The target here is a peptide-methionine (R)-S-oxide reductase from an unclassified Pseudoalteromonas, an enzyme of the family that repairs oxidized methionine. The binder is a nanobody of 123 residues, numbered sequentially along the chain rather than by an antibody scheme. Every structure and every binding effect described below was computed by a model; none was measured, and whether any of these designs really binds is unknown.

Target sequence: MKTCWTKHLTQEQKAVCEHGGTEYPHTGEYNNHFEKGVYACICCKLPLFDGDSKFKTGCGWPAFVKPFDNAVKYLVDETHGMKRTEVRCNKCDSHLGHVFDDGPTEEGTRYCINSICLSFDNYN

Starting nanobody: QVQLQESGGGLVQAGGSLRLSCTTSGLTFSDLDVSWFRQAPGEEREFVGAIDSEDGSTDYADSVKGRFTISRDNAKNTFYLQMNSLKTEDTAVYYCAAVDMNYDDVALSKIYWGQGTQVTVSS

Here is the predicted structure of the unmutated complex.
Amino acid sequence: MKTCWTKHLTQEQKAVCEHGGTEYPHTGEYNNHFEKGVYACICCKLPLFDGDSKFKTGCGWPAFVKPFDNAVKYLVDETHGMKRTEVRCNKCDSHLGHVFDDGPTEEGTRYCINSICLSFDNYN
Amino acid sequence: QVQLQESGGGLVQAGGSLRLSCTTSGLTFSDLDVSWFRQAPGEEREFVGAIDSEDGSTDYADSVKGRFTISRDNAKNTFYLQMNSLKTEDTAVYYCAAVDMNYDDVALSKIYWGQGTQVTVSS
């Protein structure tokens, strides 16, 4: 993560986006937010997820079925003695969250994303 | 060793009621956020409702709001889905799903699924 992308962020946003923390569950602005529009990276404003890809879960973080093409990149995360796939913004390398194969849809993917790393724009 | 077991499904007439149970083991019951999903043949699993571990607040899909109620019994380590005024379109396999809300454990983001219980609503 390059500090030039995080210069405008609050310390709370940096703790997650720059340093790979996780926001407290059920507290995020977009956790219970379901509107048509685009969720973009808070750091660099790259469009990441279509609002139509968002689905309800009981997991306490925003969940999406899939990102826009080429919007994210993936890294192996072995923290806590488990192997998981970290999801980062493909443009600025900011930490977004993780992807799991336990989702409810046919695709089976659940992109579990920290709300604090997102901004939202309605369709015009 | 995490186990979720649904029960209480069956055949019921339209307008009737059923109560489903979800018994949990291998997780700390007080830390669980529990959701119910259902899957009709040829469809994807759809969200039915959820109950929050901290304040007990509930949320429901529009299609079931006012007819279904989620509750918990801490003494029995069991979550319930009370389904009233059942319609034929409620016919589905019902799943409970749990998220462990222990904030020191990566499993907080993991969903644990039960095996499902069939509910059939006849006209």

The starting design had no settled place on the target. The model gave it no pose firm enough to trust, so no contact could be assigned to any of its residues. Its third binding loop, CDR3, is long and runs roughly from V99 to Y112, with several acidic residues among greasy and small ones. CDR2, around D52 to D59, is also acidic. Each step below was made on the working design, meaning the best one so far, and was judged against it.

The opening step was S109R, near the end of CDR3. Predicted binding was reduced, and the working design stayed as it was. Neither the serine nor the arginine had a trustworthy position, so the contacts cannot explain the result. The plainest inference is that a long, charged side chain was harder to accommodate here than a small one.

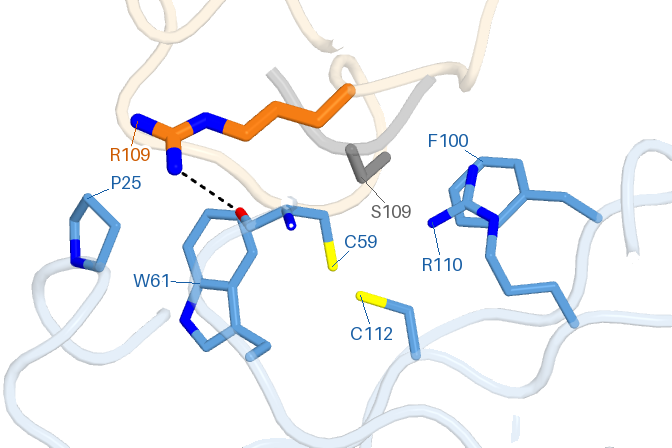
Close-up of S109R, with the old side chain in gray, the new one in orange and target residues, including W61, F100 and R110, in blue. Throughout, dashed lines are the polar contacts of just the one model drawn; a bond that most other predictions lack is treated as absent in the text.

Next came two swaps together in the middle of CDR3, Y103R and V106T. Predicted binding improved, and both were carried forward. The binder's T106 now rested against T22 of the target, while R103 held no lasting contact. Threonine is compact and partly polar, which may suit a threonine neighbor better than valine did, but the swaps were made as a pair and the gain cannot be divided between them.

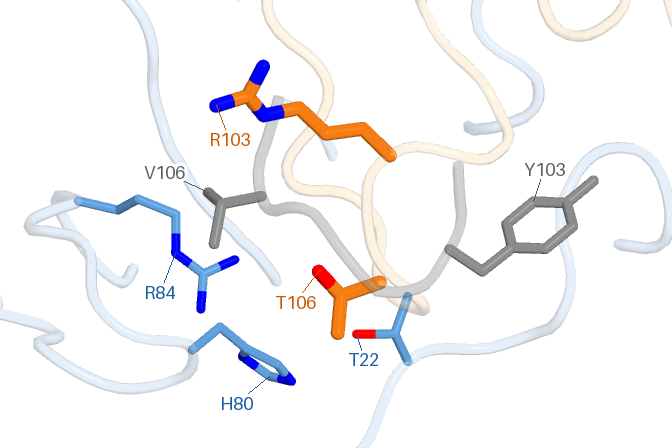
Close-up of Y103R and V106T, with the old binder laid onto the new pose and the target's T22, H80 and R84 shown.

D104P followed, right beside R103. The modelled interaction got weaker, and D104 was kept. The aspartate had made no lasting contact with the target, and the proline variant had no reliable pose, so there was no visible loss to blame. Proline stiffens the backbone, and that may have disagreed with the shape of the loop in this design.

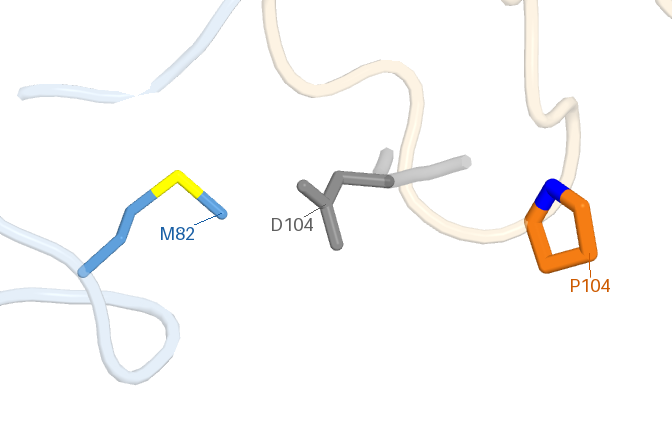
Close-up of D104P, with the variant laid onto the earlier design's pose and the target's M82 shown.

The next step paired M101F with L108G, one swap toward each end of CDR3. It was expected to reduce affinity, and neither was kept. In the working design M101 lay against P25 and W61 of the target, and L108 against H98. The variant's pose was too uncertain to show what replaced those contacts. Glycine has no side chain with which to cover H98, a likely part of the loss, though the effect of the phenylalanine cannot be separated from it.

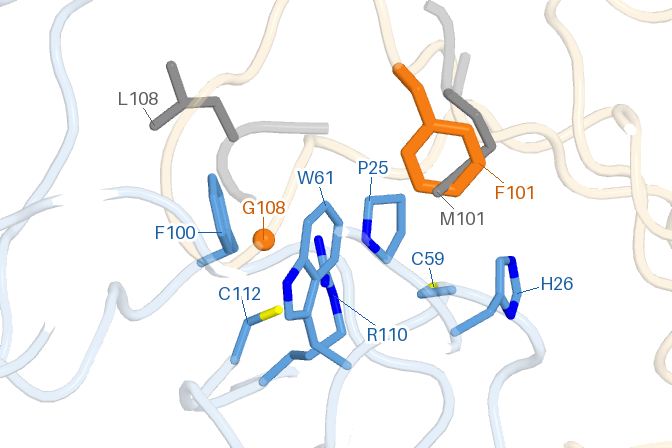
Close-up of M101F and L108G, with target residues including P25, W61 and H98's neighbor-side residues F100 and R110 shown.

M101F was then tried again, this time with E54D in CDR2. The pair was predicted to be damaging, and the working design did not change. E54 had been hydrogen-bonded to the target's Y24, and M101 still covered P25 and W61. Aspartate keeps the negative charge but is shorter, so it may not have reached Y24 as well. No dependable pose was available to check this, and the two swaps again cannot be told apart.

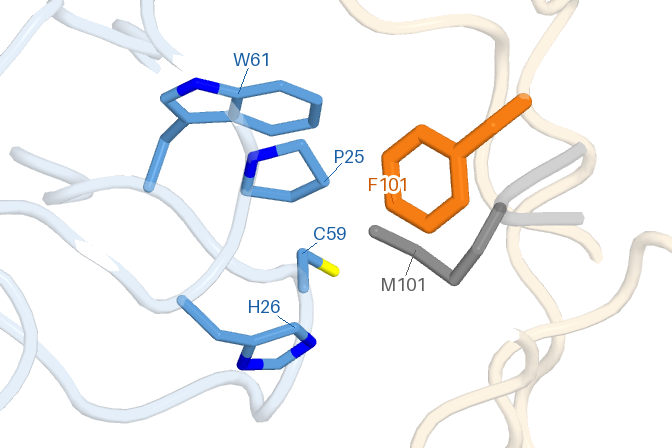
Close-up of M101F, with the target's P25, H26, C59 and W61 shown.

D59W, also in CDR2, was tried alone. It brought a large predicted loss and was dropped. D59 had formed a salt bridge with K56 of the target, pairing opposite charges. Tryptophan is bulky and carries no charge, so it could not replace that pairing, which probably accounts for much of the drop even though the variant's own pose was unclear.

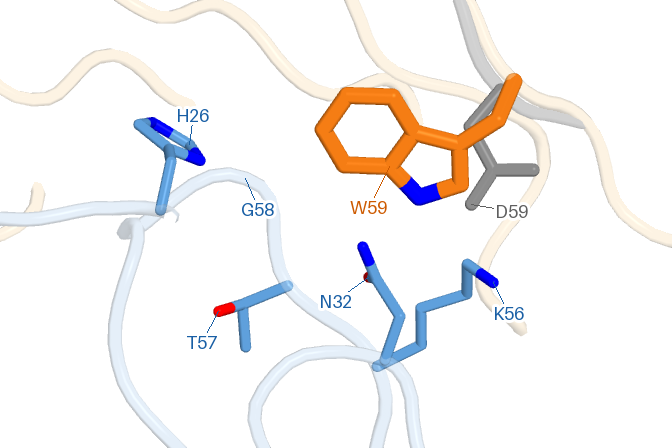
Close-up of D59W, with the variant laid onto the earlier design's pose and target residues including K56, T57 and H26 shown.

Attention returned to the middle of CDR3 with R103Y and D104S, the first of which restored the original tyrosine. Predicted binding improved, and both swaps joined the working design. Y103 made no lasting contact with the target, just as R103 had made none, but S104 now lay against P25. Nearby, D105 gained a hydrogen bond to T22, and T106 gained one to H98 along with packing against C112. A small, uncharged serine may sit more easily against a proline than aspartate does, but the two swaps share the credit.

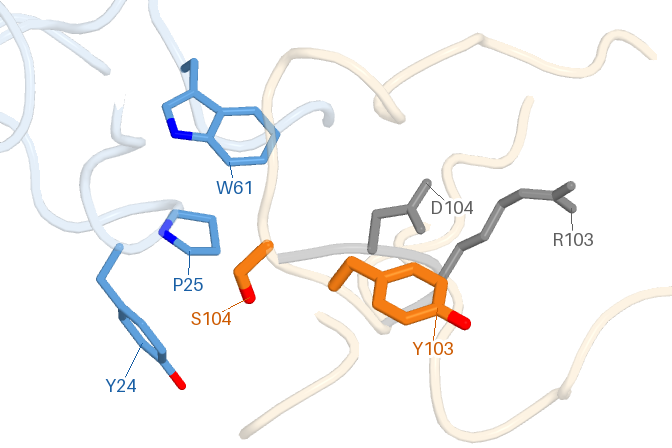
Close-up of R103Y and D104S, with the old binder laid onto the new pose and the target's Y24, P25 and W61 shown.

A107P came next, one residue past T106. The model forecast a large loss of affinity, and A107 stayed. The alanine's backbone had been hydrogen-bonded to H98 of the target, with its small side chain against the same histidine. Proline has a constrained backbone with less capacity for hydrogen bonding, so it may have disturbed that link, although the variant's pose was too uncertain to confirm it.

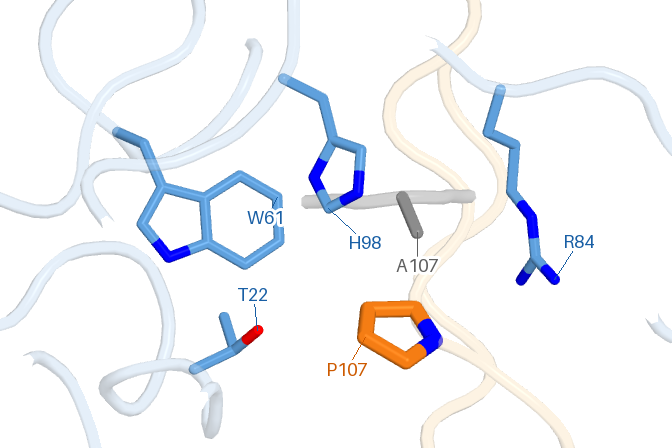
Close-up of A107P, with the variant laid onto the earlier design's pose and the target's T22, W61, R84 and H98 shown.

The following step combined D105R and S109W. It was predicted to be severely damaging, and neither swap was retained. D105 had been hydrogen-bonded to T22, while S109 packed against W61 and used its backbone to hydrogen-bond to the target's R110. Both replacements are much larger than the residues they displaced, so crowding is a reasonable inference. With no trustworthy pose for the variant, the blame cannot be assigned to either one.

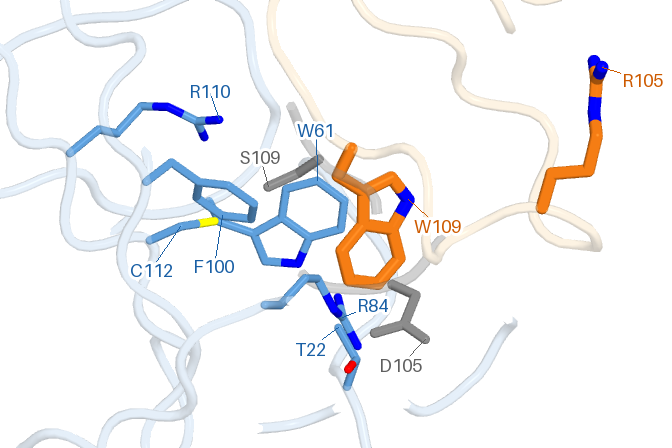
Close-up of D105R and S109W, with target residues including T22, W61 and R110 shown.

D105N and T106P were then made together. The modelled interaction became far weaker, and the working design was left alone. D105 supplied the hydrogen bond to T22, and T106 combined packing on W61 and C112 with a hydrogen bond to H98. Asparagine can still form hydrogen bonds, but proline's side chain cannot, so the link from T106 to H98 had no obvious replacement. That is a plausible cause, not an isolated one, and the variant's pose gave no help.

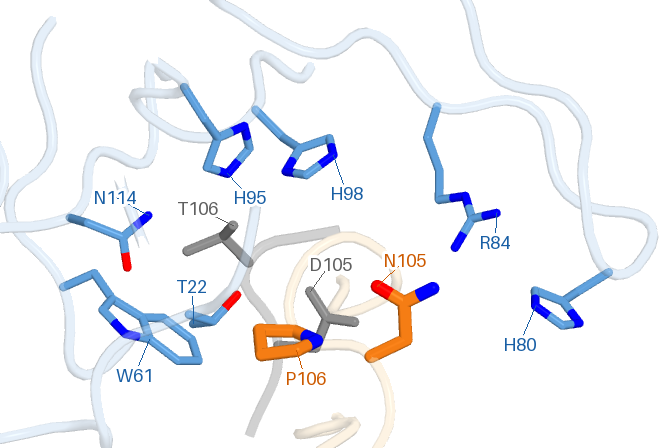
Close-up of D105N and T106P, with the variant laid onto the earlier design's pose and target residues including T22, W61 and H98 shown.

In CDR2, D52I was tried by itself. It was predicted to be advantageous and was carried forward. D52 had rested against the target's H26, and I52 rested against the same residue, so the partner did not change, only the character of the contact. A greasy isoleucine probably packs against a histidine ring more favorably than a charged aspartate does.

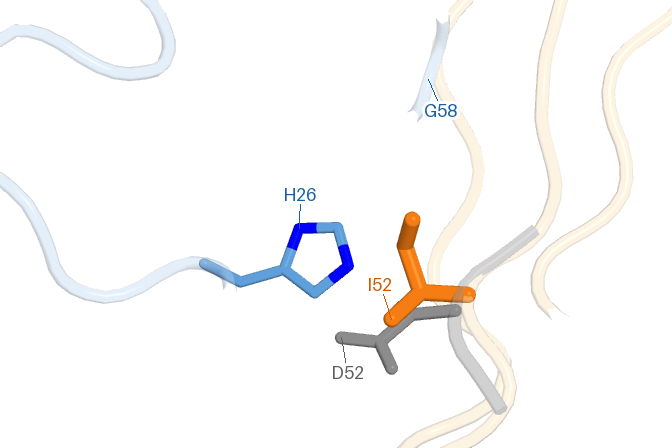
Close-up of D52I, with the target's H26 and G58 shown.

S104P brought proline back to position 104, now with Y103 beside it and I52 in CDR2. Predicted binding was improved, and the swap was kept. S104 had touched only P25, whereas P104 lay against both P25 and W61, and S109 gained a hydrogen bond to R110 of the target. Proline's nonpolar ring likely suits this greasy, aromatic patch better than serine. The same residue had fared poorly in the earlier design, so its value seems to depend on the surrounding sequence.

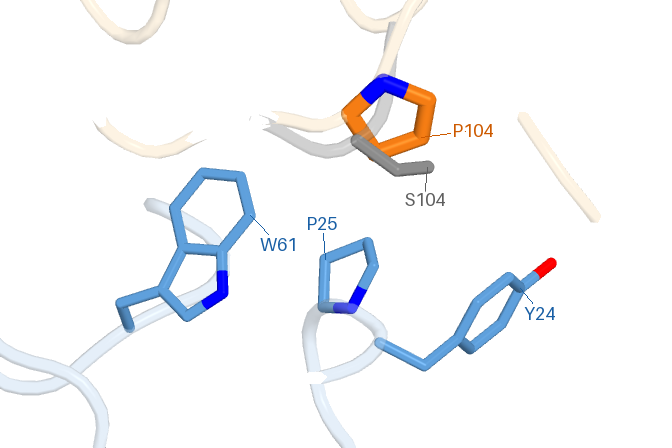
Close-up of S104P, with the target's Y24, P25 and W61 shown.

Y103R was then tested alone on this design. It was expected to reduce affinity greatly, and Y103 was kept. Unlike the tyrosine, R103 did find a partner, hydrogen-bonding through its side chain to the backbone of the target's H80. Other contacts shifted around it: V99 met C59, T106 met H80 and L108 met W61, but P104 and T106 both left W61, and D105 lost its hydrogen bond to T22. The long, charged arginine may have gained its own contact at the expense of a better arrangement of the loop.

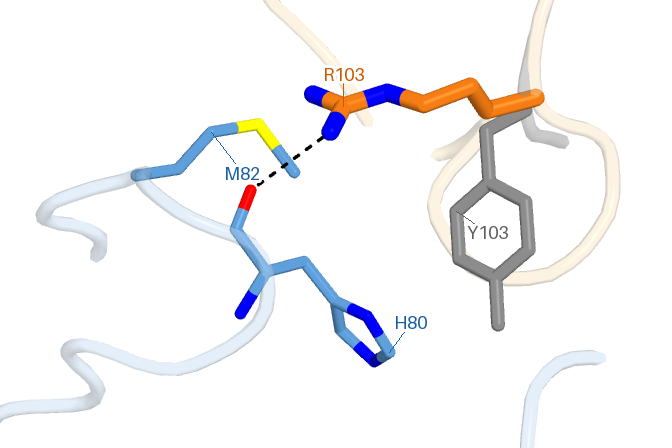
Close-up of Y103R, with the target's H80 and M82 shown.

T106I left predicted binding essentially unchanged, and with no gain to justify it, the threonine stayed. I106 kept the backbone hydrogen bond to T22 and the packing on W61 and C112, and it added packing against T22, I113 and N114. In exchange, the side-chain hydrogen bond to H98 disappeared, as did P104's packing on W61, the backbone hydrogen bond from A107 to H98 and the one from S109 to R110. Extra greasy contact seems to have roughly offset the lost polar ones.

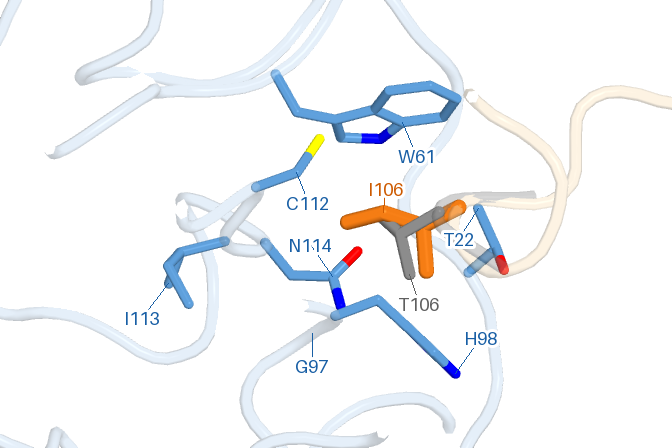
Close-up of T106I, with target residues including T22, W61, H98 and I113 shown.

The same position was changed again in T106E, together with I111V. Predicted binding was reduced, and both swaps were set aside. E106 was well occupied: it kept its backbone hydrogen bond to T22, hydrogen-bonded through its side chain to H95, H98 and N114, and packed on W61, G97, H98 and N114. It no longer packed on C112, however. V111 kept the backbone hydrogen bond to D102 and its packing on D102 and R110 but lost C59, though V99 now touched that cysteine. S35 in CDR1 moved its hydrogen bond from the backbone of T57 to that of G58, P104 left W61, and A107 lost its backbone hydrogen bond to H98. The new polar contacts may not have repaid the cost of placing a charge there, but the valine could also have contributed.

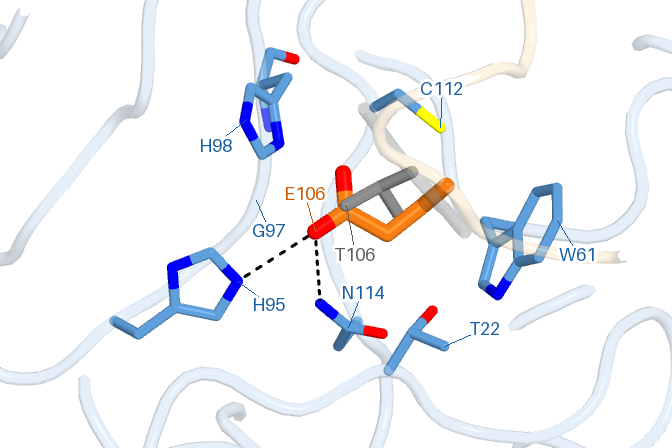
Close-up of T106E, with target residues including H95, H98 and N114 shown.

Y103S replaced the tyrosine with a much smaller residue. A large predicted loss followed, and the working design was unchanged. Neither Y103 nor S103 made a lasting contact with the target, so the difference showed up only in the neighbors. D105 moved against H80, T106 against M82 and L108 against W61, while P104 lost both P25 and W61 and D105 lost its hydrogen bond to T22. One inference is that tyrosine's aromatic bulk helps hold the loop in its productive shape without touching the target itself.

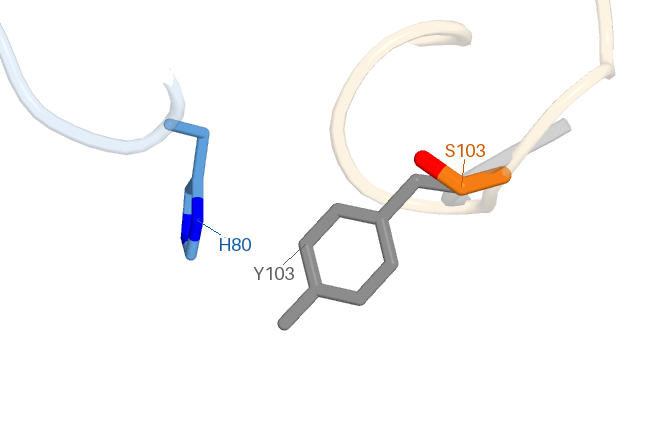
Close-up of Y103S, with the target's H80 shown.

The best design overall was therefore the one reached with S104P. It differs from the starting nanobody by D52I, D104P and V106T, with the original Y103 back in place. Its predicted binding is far better than the start's, and its modelled pose is confident.

Final nanobody: QVQLQESGGGLVQAGGSLRLSCTTSGLTFSDLDVSWFRQAPGEEREFVGAIISEDGSTDYADSVKGRFTISRDNAKNTFYLQMNSLKTEDTAVYYCAAVDMNYPDTALSKIYWGQGTQVTVSS

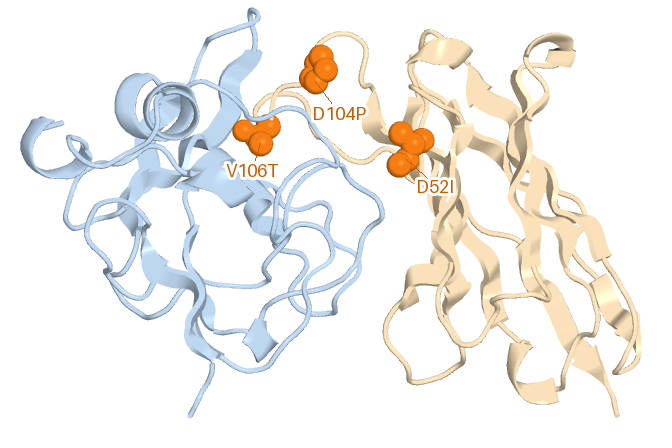
The whole final complex, with the target in pale blue, the binder in pale orange and the side chains that differ from the start as orange spheres.

In that model, CDR3 carries most of the interface. The predictions favor a greasy, compact cover over the target's P25 and W61, supplied by M101 and P104. Proline at 104 helped only once Y103 and I52 were present, and phenylalanine at 101 lost twice, though always with a companion swap. Position 106 wants a residue of modest size that can pack near W61 and C112. Threonine also hydrogen-bonds to H98, isoleucine did about as well without that bond, and proline and glutamate both fell in paired tests. D105 is best left acidic, hydrogen-bonded to T22 and H80, although its replacements were never tested alone. A107 should stay small with a free backbone, since that backbone hydrogen-bonds to R84 and H98, and proline there was costly. S109, beside W61 and R110, appears to want a small residue, as both larger ones lost. Y103 is worth keeping even though it touches nothing on the target, because arginine and serine each brought a large loss when tried alone.

CDR2 asks for a mixture: a greasy residue at 52 against H26, an acid at 59 to pair with K56, and probably the longer glutamate at 54 to reach Y24. Around these, D33 hydrogen-bonds to H26, S35 to the backbone of T57, and W113 to the backbone of D102, while F37, F47 and I111 add greasy packing; apart from the unseparated I111V, none of these was varied. E44 hydrogen-bonds to the backbone of E106 but also sits near the like charges of E106 and E107, an untested weak point. Above all, the predictions favor avoiding bulk where the loop is tight, proline where the backbone is bonded, and any new contact that pulls CDR3 away from P25, W61 and T22.